User: The target is an FCP1 homology domain-containing protein from Methylophaga, possibly just one domain of it. Where does this 92-residue minibinder sit on it?

Target sequence: MEDLTLALDLEGVLITNAYTQLPRPGLMSFLVECVSIFGQNNLCIFTRVEEQLFRQIAHKLRDDNKVPDWFPDIRYIDWVGEHKDLRFVDDDIDRVIIIDDYPPYIKQSQKHRLIPIKQYTDPYSHESPDDTDDELSFVLKKLLNYIQ

Starting binder sequence: MTEQERRIERARRVIYYFLRQYFGPGRREPRRRFESVEDYAAYVLRLFREALDSGDEGAPPEDRRILREARRFVRENAGLLRLDPLLSLIVR

In silico complex, binder last:
């Protein structure tokens, strides 16, 4: 069986955005299950947020007990260009699965490796967090079916 | 947290929602190195202030909608936004 790498977008997927940094409902459980499925060394962050800012955000999330202790040390994908080319992750793109809320980032030739997710936003009219978002649970089910 | 602090936090979420909509993926999203999240937010807020001051001429319909809603919010909440060091950057 091939080792698979799971690439995770940050903004709109795991958290709202780099400014508010609100964890998506189920974030801790999702990351724990991803380690169980892929192994910790086969997870990476693939985001337009610069690494320095990502590490600061990740440390804050850990300090607030919103992510596992390992999360600030996760592999970060250093990339350039207009697309999240999966070859930045692995030369064999069929070993990569990417979760992203913005499908146009992914090259047409690589779209079969994308699991799209609805963007997580903090609605400006809410006075309290909306806990009804369960997209990470749906994506986890898709991941489990994908690797079977 | 005080009621005023709660109001400021809600206003921050609204402003950052507009920033994400206007500067989000496939749009004008800056990709620059910054020493802190605060420095990054300050930079983007200044860019957004410039966008709010611009005319809507030639802008896509979605951009015009975002800017009109944001201008209304900033106008209606200017006093509150001035109380926060970062959010004050969006107020005239």
């Amino acid at each position: 069986m091939e080792d698979l790498t799971l690439a995770l977008d940050l903004e709109g997927v795991l958290i709202t955005n780099a400014y508010t940094q609100l964890p998506r409902p189920g974030l801790m459980s999702f990351l724990v299950e991803c380690v169980s499925i892929f192994g910790q060394n086969n997870l990476c962050i693939f985001t337009r947020v610069e690494e320095q800012l990502f590490r600061q955000i990740a440390h804050k999330l850990r300090d607030d007990n919103k992510v596992p202790d390992w999360f600030p040390d996760i592999r970060y994908i250093d990339w350039v260009g207009e697309h999240k080319d999966l070859r930045f992750v692995d030369d064999d793109i069929d070993r990569v699965i990417i979760i992203d809320d913005y499908p146009p980032y992914i090259k047409q030739s690589q779209k079969h490796r994308l699991i799209p997710i609805k963007q997580y936003t903090d609605p400006y009219s809410h006075e309290s967090p909306d806990d009804t978002d369960d997209e990470l649970s749906f994506v986890l089910k898709k991941l489990l079916n994908y690797i079977q | 947290m005080t009621e005023q602090e709660r109001r400021i936090e809600r206003a921050r979420r609204v402003i950052y929602y507009f920033l994400r909509q206007y500067f989000g993926p496939g749009r004008r999203e800056p990709r620059r190195r910054f020493e802190s999240v605060e420095d990054y937010a300050a930079y983007v807020l200044r860019l957004f202030r410039e966008a709010l001051d611009s005319g809507d001429e030639g802008a896509p319909p979605e951009d015009r909608r975002i800017l009109r809603e944001a201008r209304r919010f900033v106008r209606e909440n200017a006093g509150l936004l001035r109380l926060d060091p970062l959010l004050s950057l969006i107020v005239r």

Advisor: The site combines target loops bearing Tyr19, Arg48 and Tyr124 with a helix bearing Leu53 and Gln56. The binder meets it with its first two helices and the loop between them. All structures and binding effects here are computed predictions, and none is an experimental measurement.

User: Taking the start as the working design, what happens with Tyr17 to Ile and Glu35 to Gly?

Advisor: The variant is predicted to bind worse. Tyr17, on the binder's first helix, rests against target Tyr124, and loop residue Glu35 makes a backbone hydrogen bond to target Gln56. The variant has no reliable placement, so its contacts are unknown. Losing an aromatic ring or loosening the loop with glycine could each contribute.

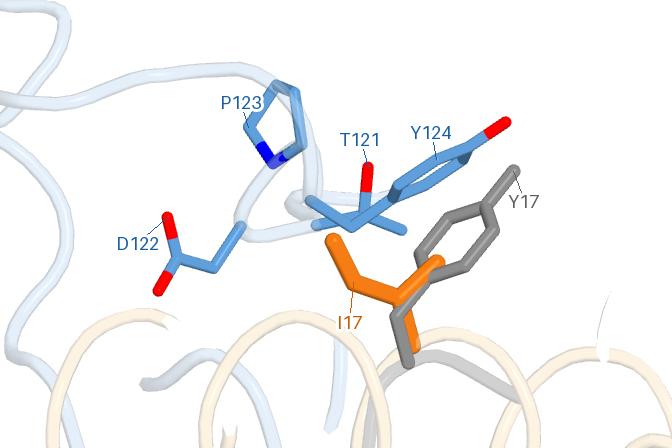
Tyr17 to Ile, overlaid on the earlier pose near target Thr121 and Tyr124, with the old side chain gray, the new one orange and target residues blue. The close-ups each come from a single predicted structure, whose polar contacts are dashed; the text counts only contacts that most of the models share.

User: What about Tyr16 to Gln with Tyr17 to His?

Advisor: This pair is computed to be unfavorable. Binder Tyr16 lies against target Tyr19 and Thr20, while its neighbor reaches target Tyr124. Both replacements are smaller and more polar, and probably offer less packing surface, though no dependable pose shows where they go.

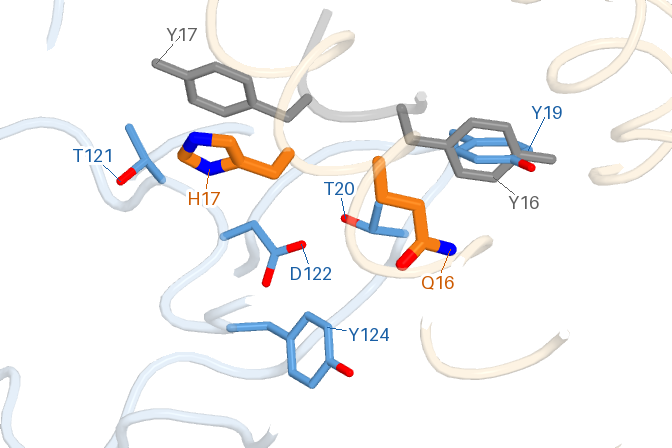
Tyr16 to Gln and Tyr17 to His, near target Tyr19, Thr20 and Tyr124.

User: And Val14 to Lys with Ser36 to Tyr?

Advisor: Predicted binding is worse. Val14, on the first helix, touches target Tyr124, whereas loop residue Ser36 only grazes target Leu53 and Gln56. The new arrangement is uncertain. Either charge at a nonpolar contact or bulk in the loop might be responsible.

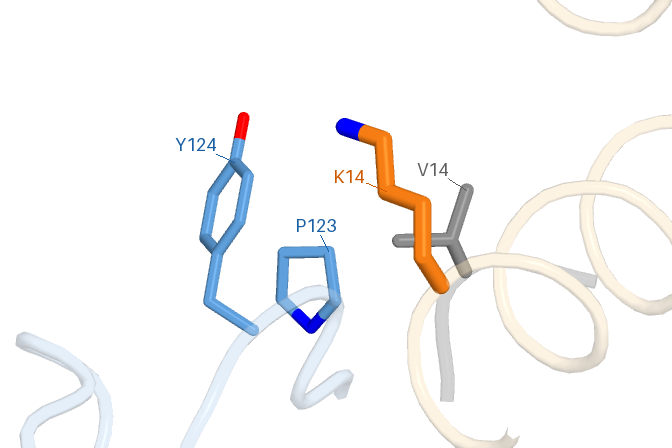
Val14 to Lys, beside target Pro123 and Tyr124.

User: How does Val37 to Pro fare?

Advisor: It is computed to be unfavorable. Val37, early in the second helix, sits against target Leu53. Proline restricts the backbone and lacks an amide hydrogen, so it may disturb how this helix meets the target, but the model settles on no clear pose.

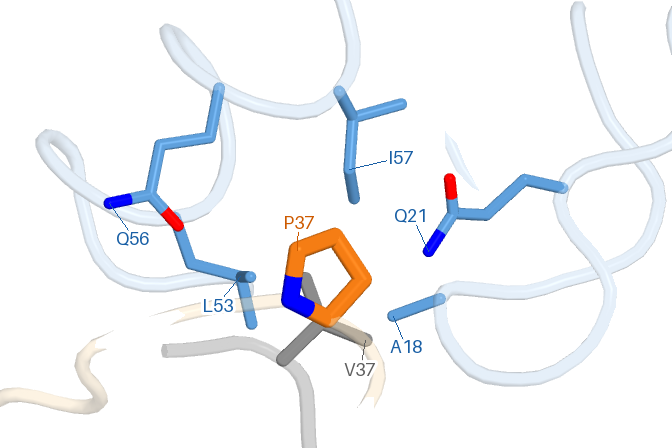
Val37 to Pro, near target Leu53, Gln56 and Ile57.

User: What does Val14 to Glu do alongside Glu69 to His?

Advisor: Together they are predicted to bind worse. Both original residues lie near target Tyr124, Val14 in contact and Glu69, on the third helix, only brushing it. No trustworthy complex emerges. Both charges at position 14 now accompany a loss, though neither appears alone.

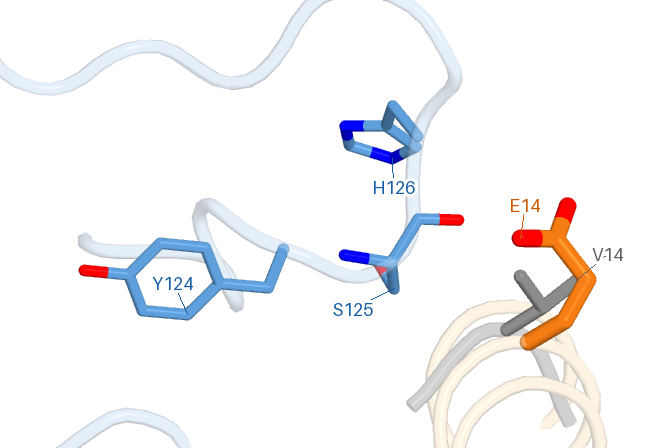
Val14 to Glu, with target Tyr124, Ser125 and His126.

User: Suppose the changes are Glu29 to Met and Glu35 to Lys.

Advisor: That step is computed to be unfavorable. Glu29, in the binder's loop, forms a salt bridge with target Arg48 and a hydrogen bond with target Tyr105, despite lying near the target's negative Glu11. Methionine removes that repulsion but cannot form the bridge, and lysine reverses the charge at 35. The variant's placement is unresolved.

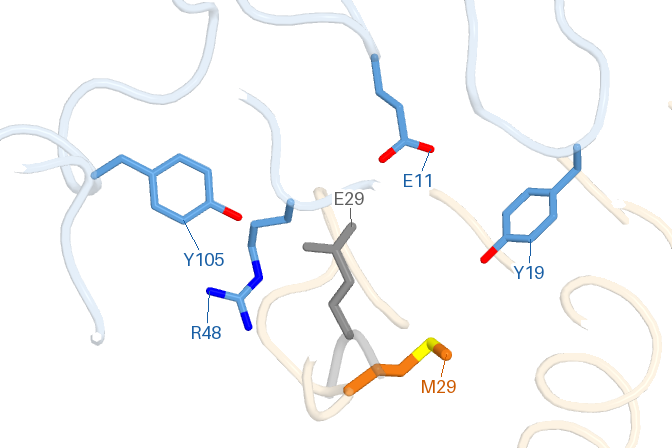
Glu29 to Met, among target Glu11, Arg48 and Tyr105.

User: What about Glu35 to Arg alone?

Advisor: It is predicted to bind worse, with no convincing pose. Glu35 bonds to target Gln56 through its backbone, which arginine could also do, so the contacts do not explain this result.

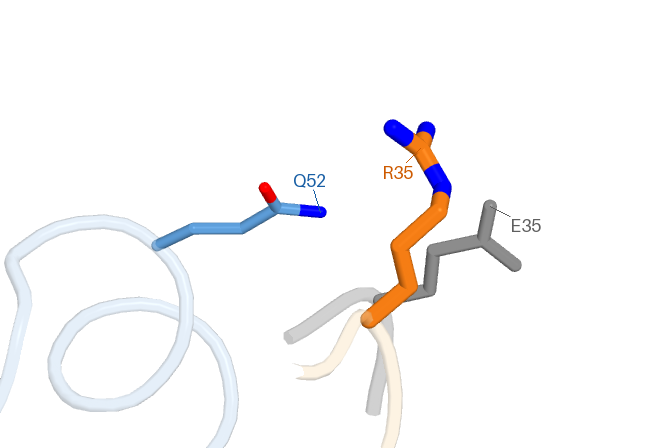
Glu35 to Arg, beside target Gln52.

User: And Arg20 to Ala?

Advisor: The change is computed to be unfavorable. Arg20, on the first helix, lies against target Glu11 and forms a salt bridge with it. Alanine has neither the reach nor the charge for that pairing, and the prediction is too uncertain to show any replacement contact.

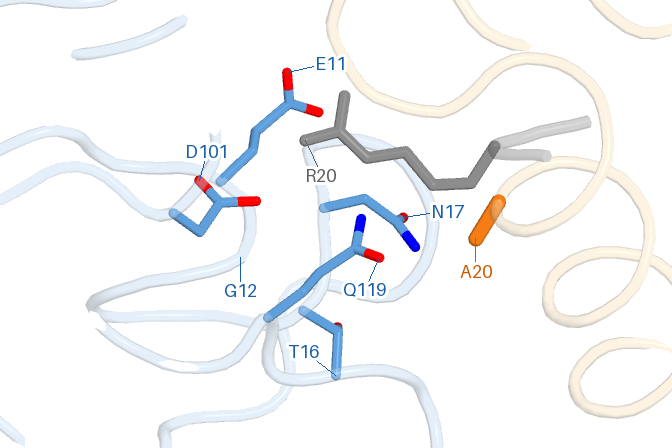
Arg20 to Ala, near target Glu11, Asn17 and Gln119.

User: How about Arg33 to Tyr with Ala41 to Phe?

Advisor: Worse binding is predicted. Loop residue Arg33 scarcely reaches target Glu50, and Ala41, on the second helix, just skims target Tyr19. Aromatic rings might crowd these margins, but without a reliable structure the cause stays open.

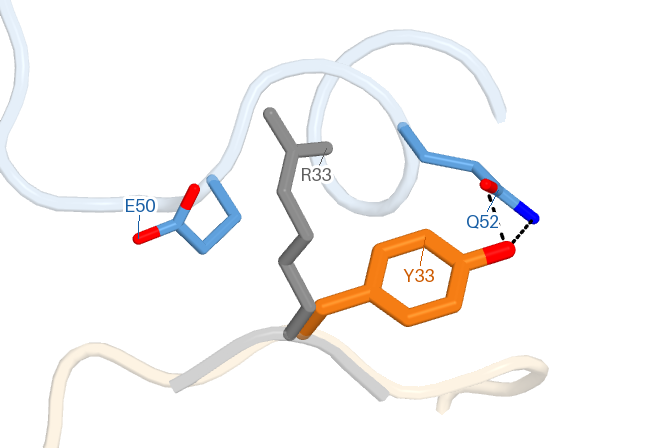
Arg33 to Tyr, beside target Glu50 and Gln52.

User: What happens when Arg20 to Ala comes with Val37 to Leu?

Advisor: This variant is predicted to bind better and becomes the working design. Ala20 gives up the bridge to target Glu11 and nestles against target Asn17 and Tyr19. The longer Leu37 extends its packing from target Leu53 to Gln56 and Ile57, and its backbone bonds to Gln56. Binder Phe34 also gains contact with Leu53, while binder Arg31 loses its bond to the backbone of target Trp79. Since Ala20 alone is unfavorable, leucine makes the difference here, probably by covering more of the target helix.

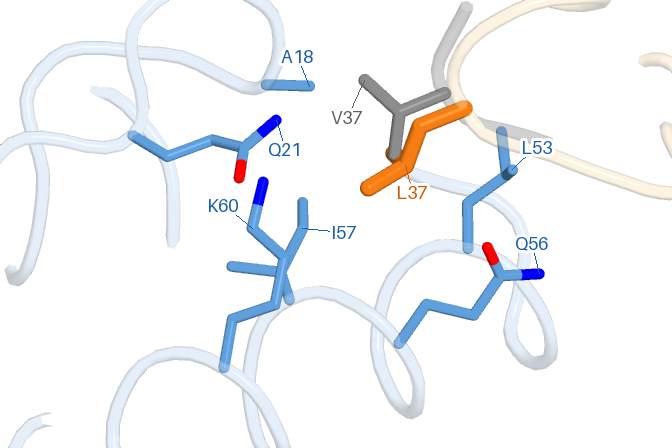
Val37 to Leu, near target Leu53, Gln56 and Ile57.

User: From there, what do Glu35 to Gly and Ser36 to Trp do?

Advisor: They are computed to be strongly unfavorable. The Glu35 backbone now bonds to target Gln52 and Gln56, with Ser36 only skirting that helix. A flexible glycine beside a bulky tryptophan may upset this turn, although no credible pose confirms it.

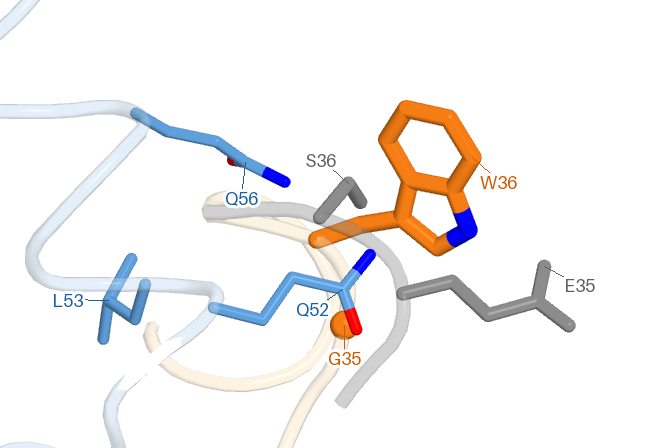
Glu35 to Gly and Ser36 to Trp, near target Gln52, Leu53 and Gln56.

User: And Leu19 to Val with Glu69 to Asp?

Advisor: The pair is computed to be favorable, and both changes are carried forward. On the first helix, binder Val19 keeps leucine's contact with target Tyr19. The shorter Asp69 has no consistent target contact, where glutamate brushes Tyr124, and binder Arg10 loses contact with target Glu127. Valine may fit more comfortably, but the contacts do not account for the gain.

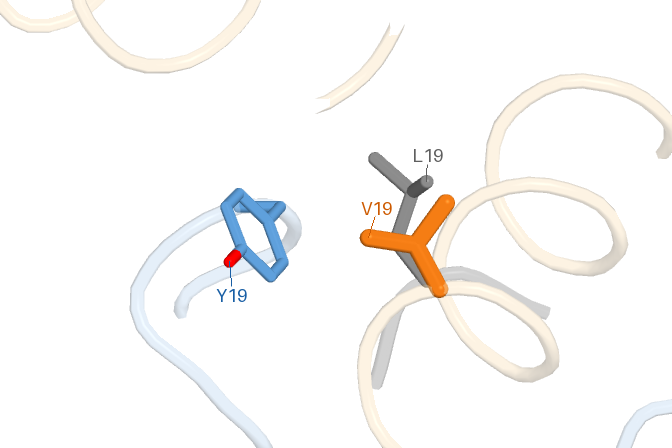
Binder Leu19 to Val, beside target Tyr19.

User: What about Glu29 to Arg with Leu37 to Val?

Advisor: Predicted binding is about the same, so the working design stays. Arg29 trades the salt bridge with target Arg48 for packing against it and hydrogen bonds to the target backbone at Thr47, Arg48 and Trp79. Val37 still touches target Ile57 and bonds to Gln56 but loses Leu53, and binder Ala20 leaves target Tyr19. Gains and losses may cancel.

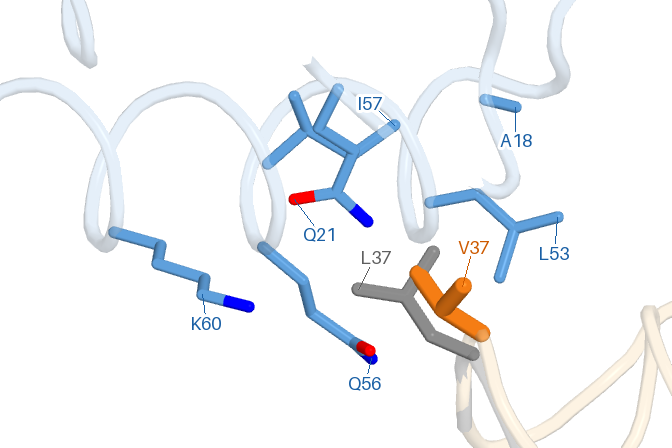
Leu37 to Val, near target Leu53, Gln56 and Ile57.

User: And Glu35 to Ala with Leu37 to Val?

Advisor: This combination is predicted to bind far worse and cannot be placed reliably. Both original residues make backbone bonds to target Gln56, and Leu37 adds nonpolar packing. Valine is tolerated in the previous step, which casts suspicion on Ala35, though Arg29 may be compensating there.

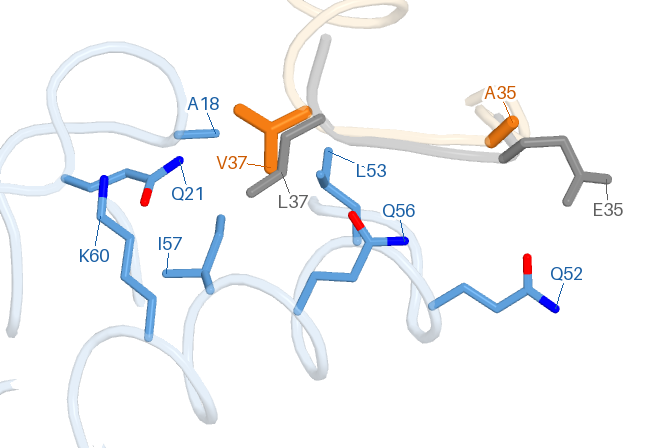
Leu37 to Val and Glu35 to Ala, near target Gln52, Leu53 and Gln56.

User: How do Tyr17 to Lys and Glu29 to Gln fare?

Advisor: They are computed to be very unfavorable. Tyr17 lies against target Thr121 and Tyr124, whereas lysine meets Asp122 and Tyr124. Neutral Gln29 replaces the salt bridge to target Arg48 with a backbone hydrogen bond. Binder Arg31 gains packing on target Trp79, but Ala20 loses target Asn17 and Tyr19, and Pro25 loses target Tyr105, suggesting a wider loosening.

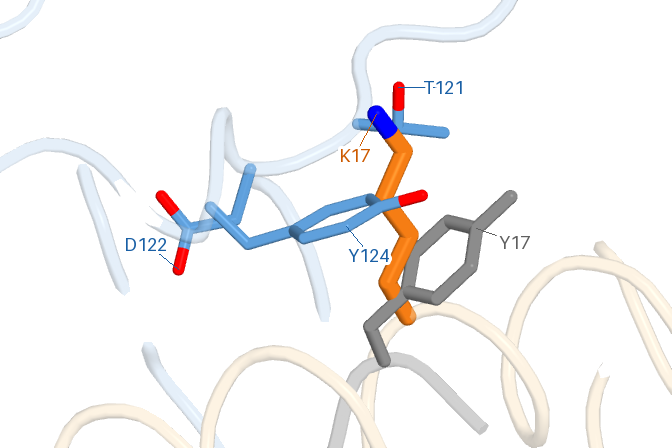
Tyr17 to Lys, with target Thr121, Asp122 and Tyr124.

User: What about Val14 to Ile with Glu29 to Arg?

Advisor: Much worse binding is predicted. Ile14 loses valine's hold on target Tyr124, and Arg29 leaves target Arg48 for a salt bridge with Glu11 and a hydrogen bond with Tyr19. Binder Arg31 and Phe34 gain contacts, but Pro25 comes off target Tyr102 and Tyr105, and Leu37 off target Leu53. The binder appears to shift, and its new contacts seem not to repay the lost packing.

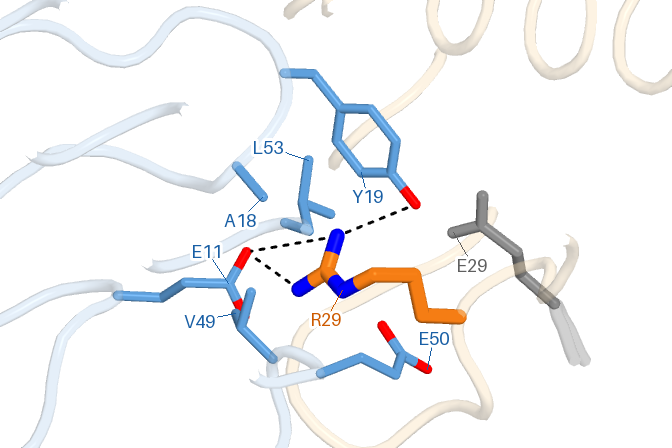
Glu29 to Arg, with the old binder overlaid on the new pose, near target Glu11 and Tyr19.

User: And Val19 to Leu with Leu37 to His?

Advisor: This step is computed to be highly unfavorable and yields no dependable pose. It restores the larger residue beside target Tyr19 and puts a polar ring where leucine covers target Leu53 and Ile57. Histidine probably suits that nonpolar patch poorly, but either change could contribute.

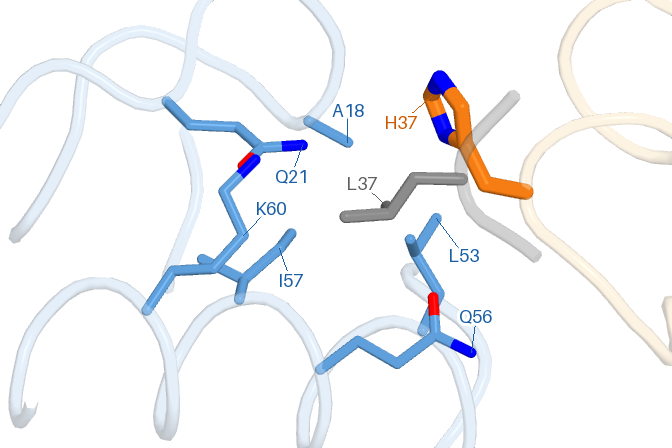
Leu37 to His, near target Leu53, Gln56 and Ile57.

User: What does Val44 to His do?

Advisor: It is predicted to bind better and joins the working design. Both residues reach target Tyr19 from the second helix, and histidine's flat ring may pair better with the tyrosine. Binder Gln21 gains a hydrogen bond to target Gln119, and binder Tyr40 gains contact with target Ala18 while losing its hydrogen bond to Tyr19. Binder Val14 and Tyr17 both leave target Tyr124, so those contacts appear dispensable here.

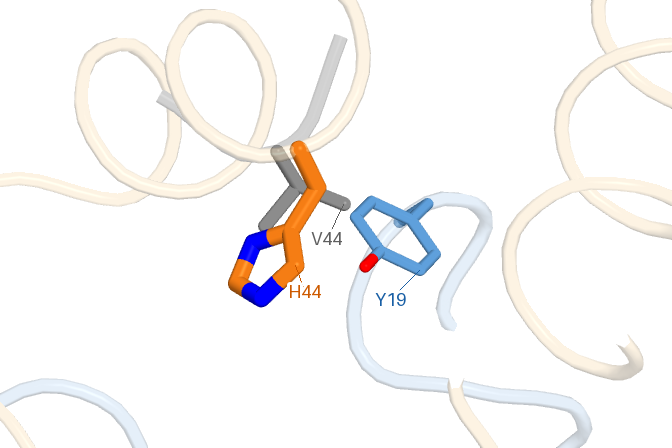
Val44 to His, beside target Tyr19.

User: And Asp69 to Glu?

Advisor: The change is computed to be roughly neutral, so Asp69 stays. The longer glutamate reaches target Tyr124 with a hydrogen bond, and the backbone of binder Gly24 bonds to target Arg48, without evident benefit. This suggests that Val19 drove the earlier paired gain, although the background now differs.

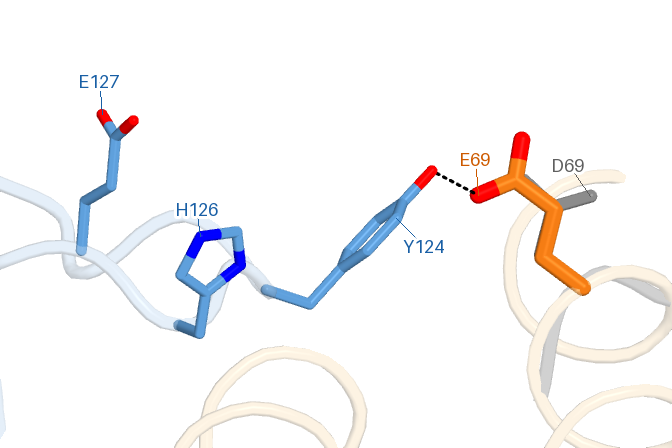
Asp69 to Glu, near target Tyr124, His126 and Glu127.

User: Which design ranks best overall?

Advisor: The one carrying Leu19 to Val, Arg20 to Ala, Val37 to Leu, Val44 to His and Glu69 to Asp. It is predicted to bind far better than the start, with a confidently modelled interface.

Final binder sequence: MTEQERRIERARRVIYYFVAQYFGPGRREPRRRFESLEDYAAYHLRLFREALDSGDEGAPPEDRRILRDARRFVRENAGLLRLDPLLSLIVR

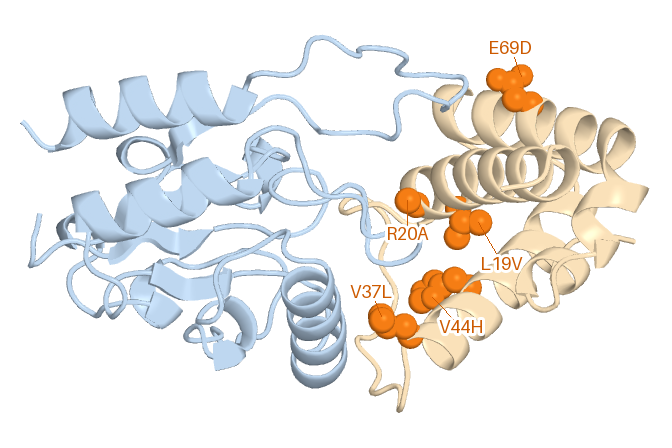
The whole final complex, with the target pale blue, the binder pale orange and side chains that differ from the start as orange spheres.

User: What does this target want from a binder?

Advisor: The predictions favor surrounding target Tyr19 with rings at binder positions 16, 40 and 44 and compact nonpolar residues at 19 and 20, with Ala20 supported only in the company of other changes. They also favor Leu37 across target Leu53, Gln56 and Ile57, joined by binder Phe34 and by backbone hydrogen bonds from positions 35 and 37.

Around these patches, binder Arg13 and Arg28 form salt bridges with target Asp122 and Glu82, respectively. Binder Tyr17 meets target Thr121, Gln21 bonds to target Gln119, and Pro25 rests on target Tyr102 and Tyr105. Position 69 accepts either acidic residue.

The predictions favor keeping Glu35, since every variant replacing it ranks lower, and avoiding proline at 37. With less certainty, because the changes come in pairs, they also argue against histidine at 37, charge at 14, bulky rings at 36 and giving up the tyrosines at 16 and 17.